# Designing an antibody Fv against a Syntrophus response regulator receiver domain

The target, a response regulator receiver domain protein from unclassified Syntrophus: MLKILLVRRDADSLSSLSSALGGYKEVELETASSGEEALTLLSGRTADLVVADENLGDMTGIELSRRLVNVNPMINCAVVSSLSPEEFHEATEGLGIMSQLPEHSTAHDAEIVISTLKCIKGILD

The starting Fv, with heavy chain (HC) and light chain (LC) each numbered sequentially: VH: EVKLEESGGGLVQPGGSMKLSCAASGFDSSIIRMDWVRQSPEKGLEWVAEIDSEIDNYATNYAESVKGRFTISRDDSRSVVYLQMNNLKPEDTGIYYCTGYSLQYWGQGTTLTVSS VL: DIVLTQSPASLAVSLGQRATISCRASESLRSGSESRLNWFQQKAGQPPKFLIYAASNRMSGVPARFSGSGSGTDFSLIIHPVEEDDTAVYFCQQNVSDTLTFGGGTKLEIK

Folding the sequences together gives this model.
């Protein structure tokens, strides 16, 4: 079972990605509506992956990923970003981000995320 | 566009064999778990088999009603999933759907009739 | 195998009214914090369409008049208000077990 926390400002944000991830039998999907809510949830429980929208209202997805290193560095992070791959790499250097997601993520993007996460967990197991 | 297209259905006598194909296009099917689901008026929808991607070593699983008789396989170089069905029974009659993305995408189905 | 029992087998509902479809599982569908019960809609001549995952979460593009509820062994799909386009067969499906199973279906007709 893959535990994924999706962090997005509005319930309608990332609805296609949310539906695609939540439809997978191996995924348990939870949601948070802000970076602070996500950090509070993760202080009392764990997740295999945090998927963060680009702008969470209270912070950016990149800033959330930066803070997650202090909460639990074993939690993988994927961030929605419109930055070019080079700009994203520079902005997230040293954070060990699992992947950059497009703003209009699809069911295929969800499968790539799940496959990558399975691969990472398989290596650690 | 994601497209799943089943073929190979038809009329077969009890005890016979049939092989179904599912051609996938418009996406990279090689990273996806694929399933077969069948439907009949008498039994409704019935999950038949699944085959995982290479990451999960092409692991397979089957419904109890078809274990030992049916074999799911895939050829990722051709983007095709197969269902080999042996020792067919009248209760195997139905429409066979190919599905992907954890039952989120479905083909139009191919009909199998097992009858004397 | 986990048996899913749907009721009623069929129902007819007037436009704008409420349709309630029940699904009962032979054992708990709870996995972690979720109950892993899905709902599918099948219109005549079409393959099934994924509507709801984990008992209550709508798939993208599914109208808000569709709602799911329940946990453990007892689940409901509620359609309110019912519209002409809702004429279909509705199936519950579980994925807590590696052996996926569907309910027998409920045929909804609009009067």
């Amino acid at each position: 079972m893959l535990k994924i926390l999706l962090v997005r400002r509005d319930a309608d944000s990332l609805s296609s990605l949310s539906s695609a991830l939540g439809g997978y039998k191996e995924v348990e999907l939870e949601t948070a509506s802000s970076g602070e809510e996500a950090l509070t949830l993760l202080s009392g429980r764990t997740a295999d992956l945090v998927v963060a929208d680009e702008n969470l209202g209270d912070m950016t997805g990149i800033e959330l990923s930066r803070r997650l290193v202090n909460v639990n560095p074993m939690i993988n992070c994927a961030v929605v970003s419109s930055l070019s791959p080079e700009e994203f790499h520079e902005a997230t250097e040293g954070l060990g981000i699992m992947s950059q997601l497009p703003e209009h993520s699809t069911a295929h993007d969800a499968e790539i995320v799940i496959s990558t996460l399975k691969c990472i967990k398989g290596i650690l197991d | 566009e994601v497209k799943l297209e089943e073929s190979g259905g038809g009329l077969v006598q009890p005890g016979g064999s049939m092989k179904l194909s599912c051609a996938a296009s418009g996406f990279d099917s090689s990273i996806i778990r694929m399933d077969w689901v069948r439907q009949s008026p008498e039994k409704g929808l019935e999950w038949v088999a699944e085959i995982d991607s290479e990451i999960d070593n092409y692991a397979t699983n089957y419904a109890e009603s078809v274990k030992g008789r049916f074999t799911i396989s895939r050829d990722d170089s051709r983007s095709v999933v197969y269902l080999q069905m042996n020792n067919l029974k009248p209760e195997d009659t139905g429409i066979y759907y190919c599905t992907g993305y954890s039952l989120q995408y479905w083909g139009q189905g191919t009909t199998l009739t097992v009858s004397s | 195998d986990i048996v899913l029992t749907q009721s009623p087998a069929s129902l007819a509902v007037s436009l704008g009214q409420r349709a309630t479809i029940s699904c009962r599982a032979s054992e708990s569908l709870r996995s972690g914090s979720e109950s892993r019960l899905n709902w599918f809609q099948q219109k005549a001549g079409q393959p099934p369409k994924f509507l709801i995952y984990a008992a209550s979460n709508r798939m993208s593009g599914v109208p808000a008049r569709f709602s799911g509820s329940g946990s453990g062994t007892d689940f409901s799909l509620i359609i309110h208000p019912v519209e002409e386009d809702d004429t279909a067969v509705y199936f519950c499906q579980q994925n807590v077990s590696d052996t996926l199973t569907f309910g027998g279906g409920t045929k909804l007709e609009i009067k």

All structures and changes in binding here are computational predictions, unconfirmed by measurement.

## Heavy-chain loops and the light-chain flank

Trial 1. How does HC R33E with LC Y53S affect predicted affinity?

Result: It decreases sharply, and the starting design remains the baseline. HC R33, in CDR-H1, forms a salt bridge with target E26, though it lies near the like-charged target K25 and K118. LC Y53, in the framework, covers target S19, G22 and G23. Reversing the charge and removing the ring could each hurt, but the variant has no reliable modelled pose to distinguish them.

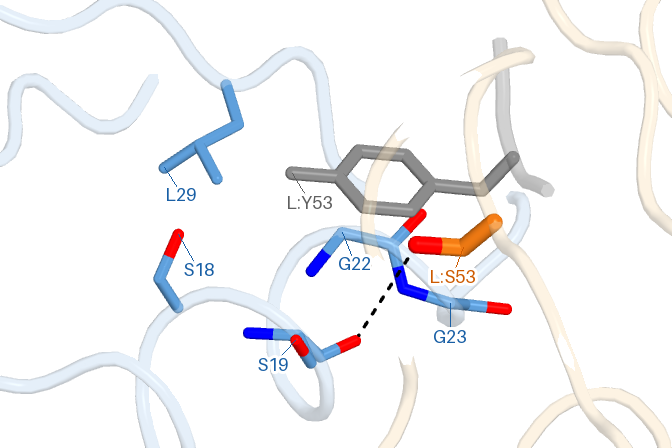
LC Y53S near target S19, G22 and G23, with the old side chain gray, the new one orange and target residues blue. Each close-up shows one of several predicted models, with close polar atoms joined by dashes; the text follows the consensus of the predictions, so the two can differ.

Trial 2. Is HC I31L/I32G with LC E34I a predicted upgrade or downgrade for binding?

Result: A large downgrade. In the baseline's CDR-H1, HC I31 rests on target H108, E111 and I112, and HC I32 on target E111. In CDR-L1, LC E34 hydrogen-bonds to the target L29 backbone. The mutations reshape one side chain, delete another and remove a polar group. The variant cannot be placed with confidence, and no single mutation can be blamed.

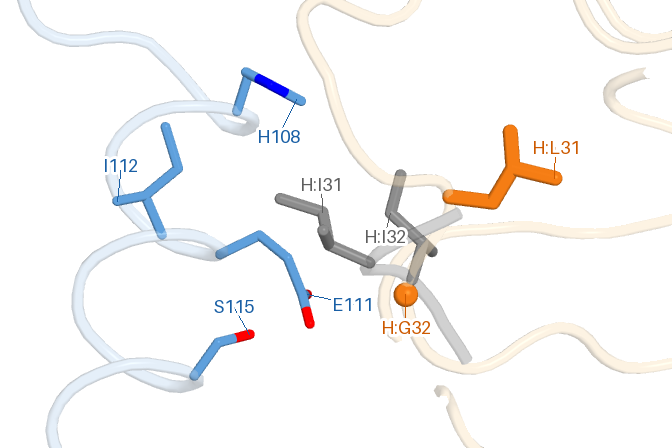
HC I31L/I32G overlaid on the baseline pose, beside target H108, E111 and I112.

Trial 3. What does HC Y101L do to predicted affinity?

Result: Lowers it greatly. HC Y101, in CDR-H3, nestles among target Y24, A107, H108 and E111 and hydrogen-bonds to that histidine. The leucine variant finds no dependable binding position. Hydrophobicity alone seems insufficient here: the broad ring, its hydroxyl or both probably matter.

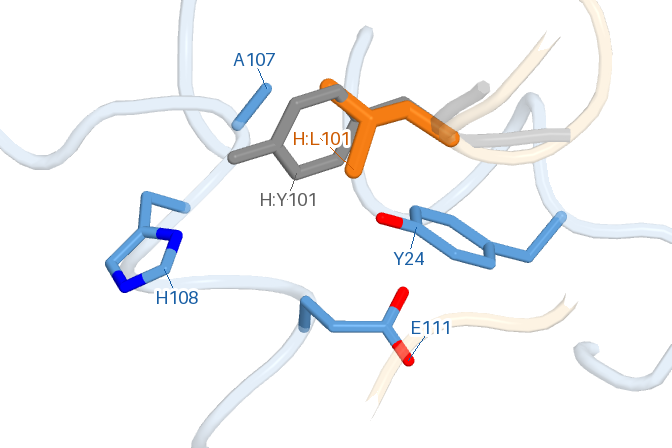
HC Y101L overlaid on the baseline pose, among target Y24, A107, H108 and E111.

## The interface rim

Trial 4. Would HC M34V/I55V with LC S31Y be expected to lose grip on the target?

Result: No, its predicted grip tightens, and it becomes the baseline. In CDR-H2, HC V55 touches target K118 and C119, whereas isoleucine touched target S115. LC Y31 rests on target M1, which serine only grazed. HC position 34 makes no lasting contact either way. Elsewhere, HC F27, D56 and Q104 gain packing against target H108, K118 and A20, respectively. A snugger overall fit may explain the gain, which belongs to the mutations as a group.

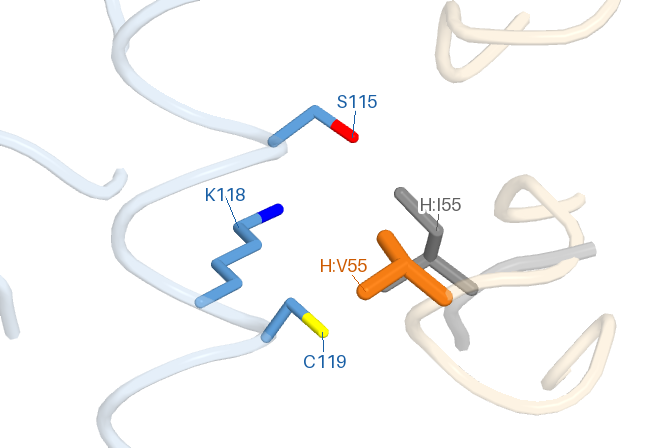
HC I55V beside target S115, K118 and C119.

Trial 5. Does LC S35N improve the modelled fit to the target?

Result: No, predicted binding is about unchanged, and the baseline stays. Neither side chain at this CDR-L1 position steadily touches the target, yet the pose shifts. HC S102 gains contact with target A20, while HC V55 and Y101 lose their packing on target C119 and Y24. These and other small changes appear to cancel.

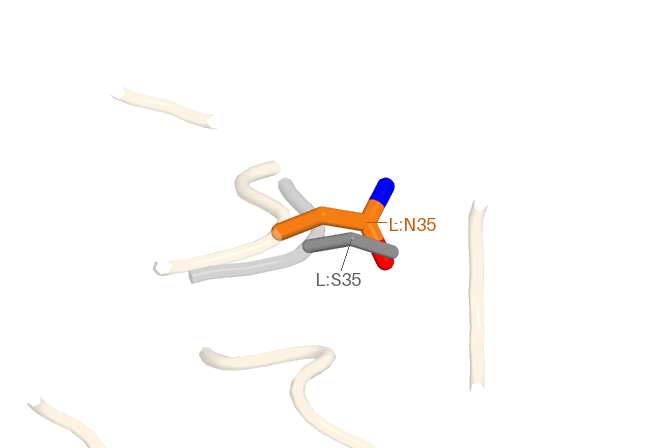
LC S35N, with the baseline binder overlaid on the new pose and no target residue near enough to draw.

Trial 6. What effect does LC Y53N have on predicted affinity?

Result: It decreases, so tyrosine stays. Asparagine still touches target G22 and G23 and trades packing on target S19 for a hydrogen bond to its backbone. Elsewhere, LC R58 gains a bond to target S19, but HC S102 loses its bond to the target K25 backbone. Glycines leave a flat helix surface, which a ring probably covers better than a small amide.

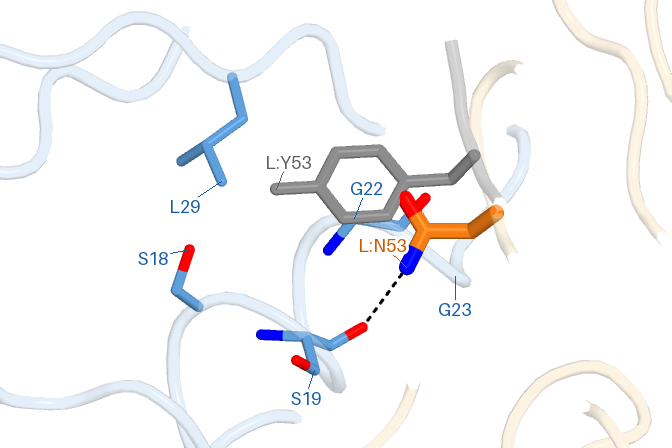
LC Y53N beside target S19, G22 and G23.

## CDR-H3, CDR-H2 and CDR-L1

Trial 7. For predicted binding, is HC S102P with LC G32L an upgrade or a downgrade?

Result: A steep downgrade, with no credible docked structure. HC S102 lies against target Y24 and hydrogen-bonds to the backbone of target G23 and K25, while LC G32 only brushes target E28. Proline has neither a hydroxyl nor a backbone NH to donate, making it the likelier culprit, although leucine could also strain CDR-L1.

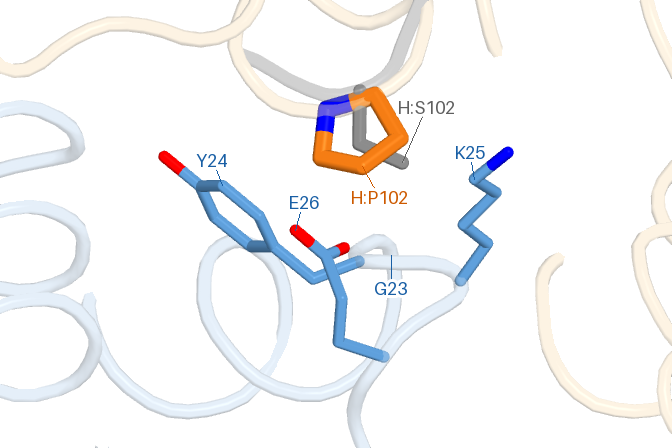
HC S102P overlaid on the baseline pose, near target G23, Y24 and K25.

Trial 8. What does HC Y101I with LC S33K do to predicted affinity?

Result: Lowers it drastically, leaving the binding position uncertain. Like leucine, isoleucine lacks the ring and hydroxyl that HC Y101 presents to the pocket around target H108. LC S33 hydrogen-bonds to target E28, and although lysine could in principle pair with that glutamate, it does not rescue the variant. The outcome echoes trial 3 without isolating either mutation.

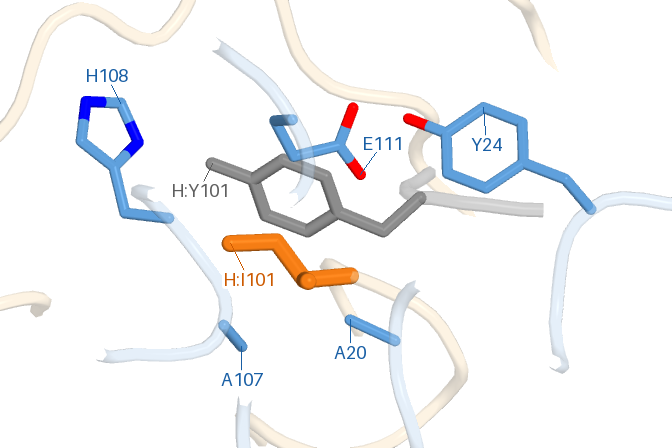
HC Y101I among target A20, Y24, A107, H108 and E111.

Trial 9. If HC D52N were made, would its predicted grip loosen?

Result: No, it would tighten, and the mutation joins the baseline. Neither residue at this CDR-H2 position makes steady target contact, so the effect is presumably indirect. HC R33 no longer sits close to target K118. Removing a nearby negative charge may let the arginine settle differently and ease that repulsion.

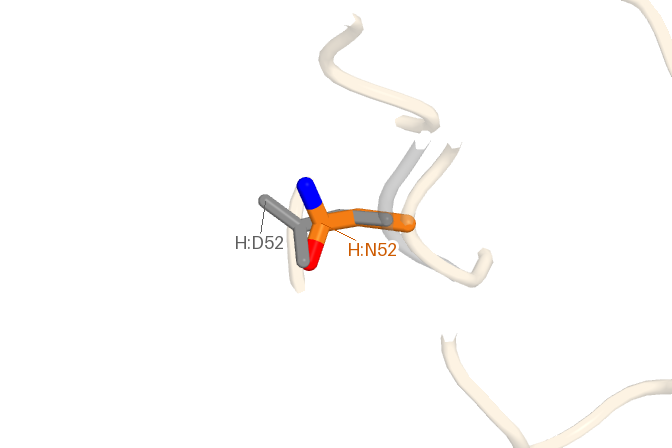
HC D52N, with no target residue near enough to draw.

Trial 10. Does HC D56Q with LC R36V improve modelled complementarity?

Result: No, predicted binding is far worse, and no trustworthy pose emerges. HC D56 forms a salt bridge with target K118, which neutral glutamine cannot preserve. LC R36 leans on target M1 and K25 and hydrogen-bonds to the backbone of target Y24, K25 and V27, bonds a valine side chain cannot make. Either loss could be responsible.

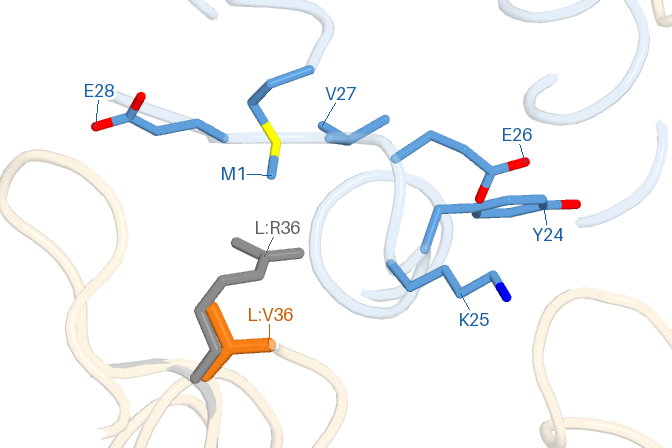
LC R36V overlaid on the baseline pose, near target M1, Y24, K25 and V27.

## The outer loops and light-chain framework

Trial 11. How does the reversion LC Y31S affect predicted affinity?

Result: There is no discernible effect, and the baseline keeps tyrosine. Serine gives up the packing on target M1 and only skims target M1 and E28. The ring therefore seems dispensable, which suggests that trial 4 owed more to its HC mutations.

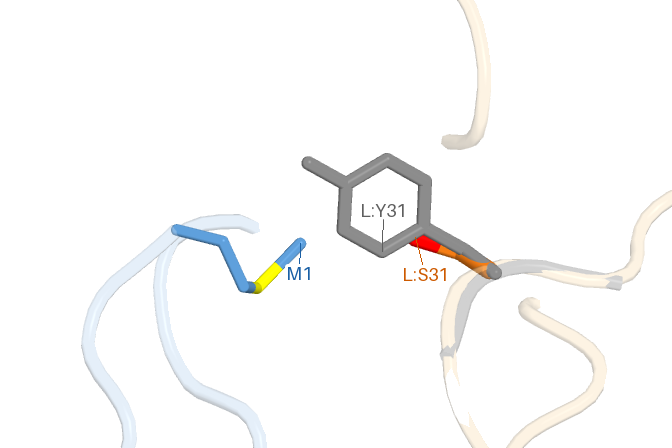
LC Y31S beside target M1.

Trial 12. Is HC F27R with LC V96L a predicted upgrade or downgrade?

Result: An upgrade, and both mutations enter the baseline. In CDR-H1, HC F27 lay against target H108, whereas arginine hydrogen-bonds to it through its own backbone. LC position 96, in CDR-L3, has no persistent target contact before or after. LC S33 loses its bonds to target E28, and HC Y101 its packing on target Y24. The contacts do not clearly explain the gain, and neither mutation can claim it alone.

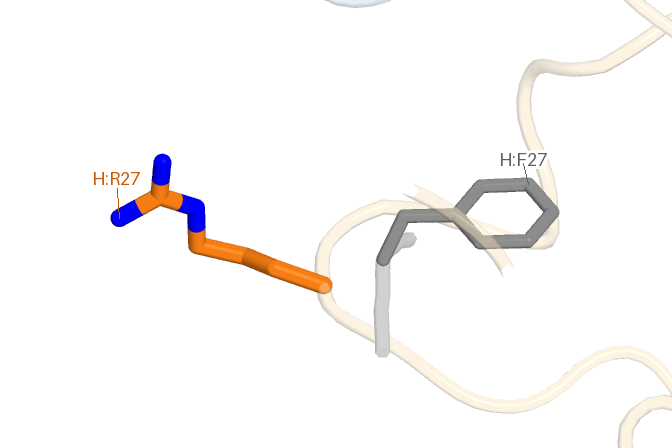
HC F27R, with the earlier binder overlaid on the new pose and no target residue near enough to draw.

Trial 13. What does LC Y31L/Y53K/D98L do to predicted affinity?

Result: Lowers it severely, with no well-defined complex. LC Y31 already appears dispensable, and LC D98, in CDR-L3, scarcely reaches target K25. Suspicion falls on replacing the flat LC Y53 ring over target G22 and G23 with a flexible, charged lysine, though the other mutations may contribute.

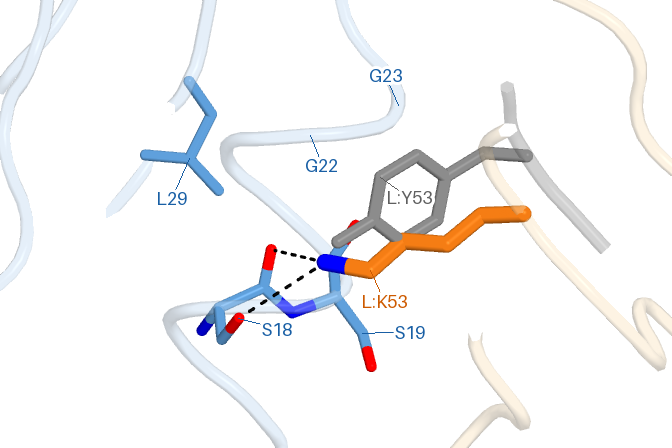
LC Y53K beside target S19, G22 and G23.

Trial 14. Would HC V55I with LC E34Q be expected to lose grip?

Result: No, its predicted grip stays about the same, and the baseline stands. HC I55 keeps contact with target C119 and exchanges target K118 for S115. LC Q34 hydrogen-bonds to the target L29 backbone, which glutamate now barely reaches. HC Y101 regains target Y24, while HC I31 loses target E111. Both positions seem to tolerate conservative changes, unless opposing effects cancel.

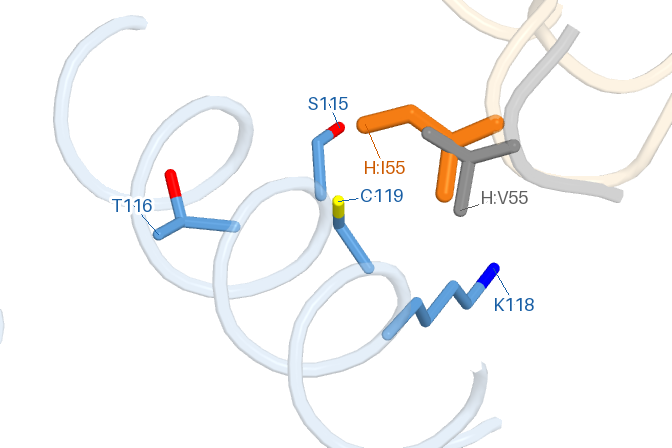
HC V55I beside target S115, K118 and C119.

Trial 15. Does LC R36Y/Y53H/R58S improve the modelled fit?

Result: No, predicted binding worsens greatly, and the variant's placement is unreliable. Tyrosine is unlikely to reproduce the bonds from LC R36 to the backbone of target Y24, K25 and V27. Histidine offers a smaller, more polar ring than LC Y53, and LC R58 in CDR-L2 has only glancing contact with target S19. The first two mutations are plausible causes, but neither is isolated.

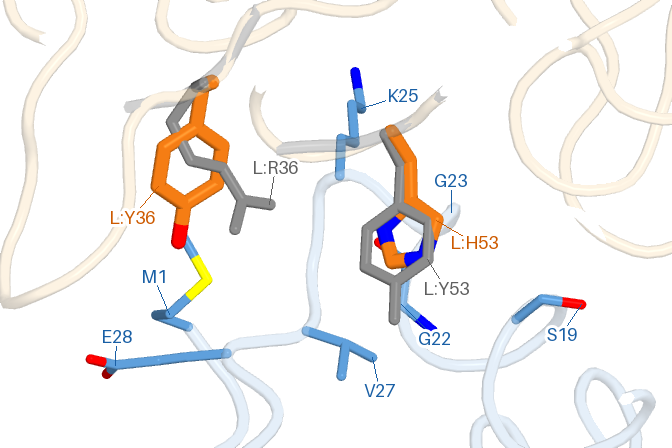
LC R36Y/Y53H overlaid on the baseline pose, near target S19, G22, G23, K25 and V27.

## What this target wants from a binder

The best design comes from trial 12 and carries HC F27R/M34V/D52N/I55V with LC S31Y/V96L. It is predicted to bind far better than the starting design, with a confidently modelled interface.

Its sequence: VH: EVKLEESGGGLVQPGGSMKLSCAASGRDSSIIRVDWVRQSPEKGLEWVAEINSEVDNYATNYAESVKGRFTISRDDSRSVVYLQMNNLKPEDTGIYYCTGYSLQYWGQGTTLTVSS VL: DIVLTQSPASLAVSLGQRATISCRASESLRYGSESRLNWFQQKAGQPPKFLIYAASNRMSGVPARFSGSGSGTDFSLIIHPVEEDDTAVYFCQQNLSDTLTFGGGTKLEIK

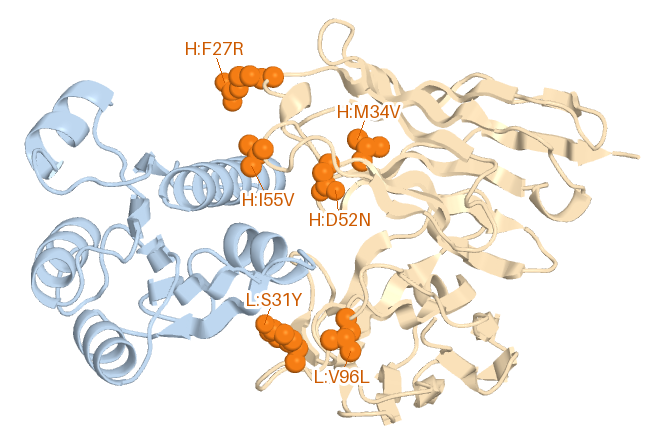
The final complex, with the target pale blue, the binder pale orange and side chains that differ from the start as orange spheres.

The predictions favor two tyrosines, each supported by a single mutation: HC Y101 against target A107, H108 and E111, and LC Y53 over target S19, G22 and G23. They also favor neutral asparagine over aspartate at HC 52, outside the contact surface.

Other preferences rest on contacts and combined mutations. The target backbone from G23 to V27 appears to want hydrogen-bond donors, supplied by HC S102 and LC R36. HC R33, E50 and D56 pair with target E26, K25 and K118, respectively, although HC E50 is untested. Branched hydrophobic residues at HC 31, 32 and 55 cover the target helix from E111 to C119.

The predictions leave room for variation at LC 31 and 35, and for conservative changes at LC 34 and HC 55. They argue against replacing either central tyrosine with a smaller or aliphatic side chain, and against combinations that remove the salt bridges or the donors facing the target backbone.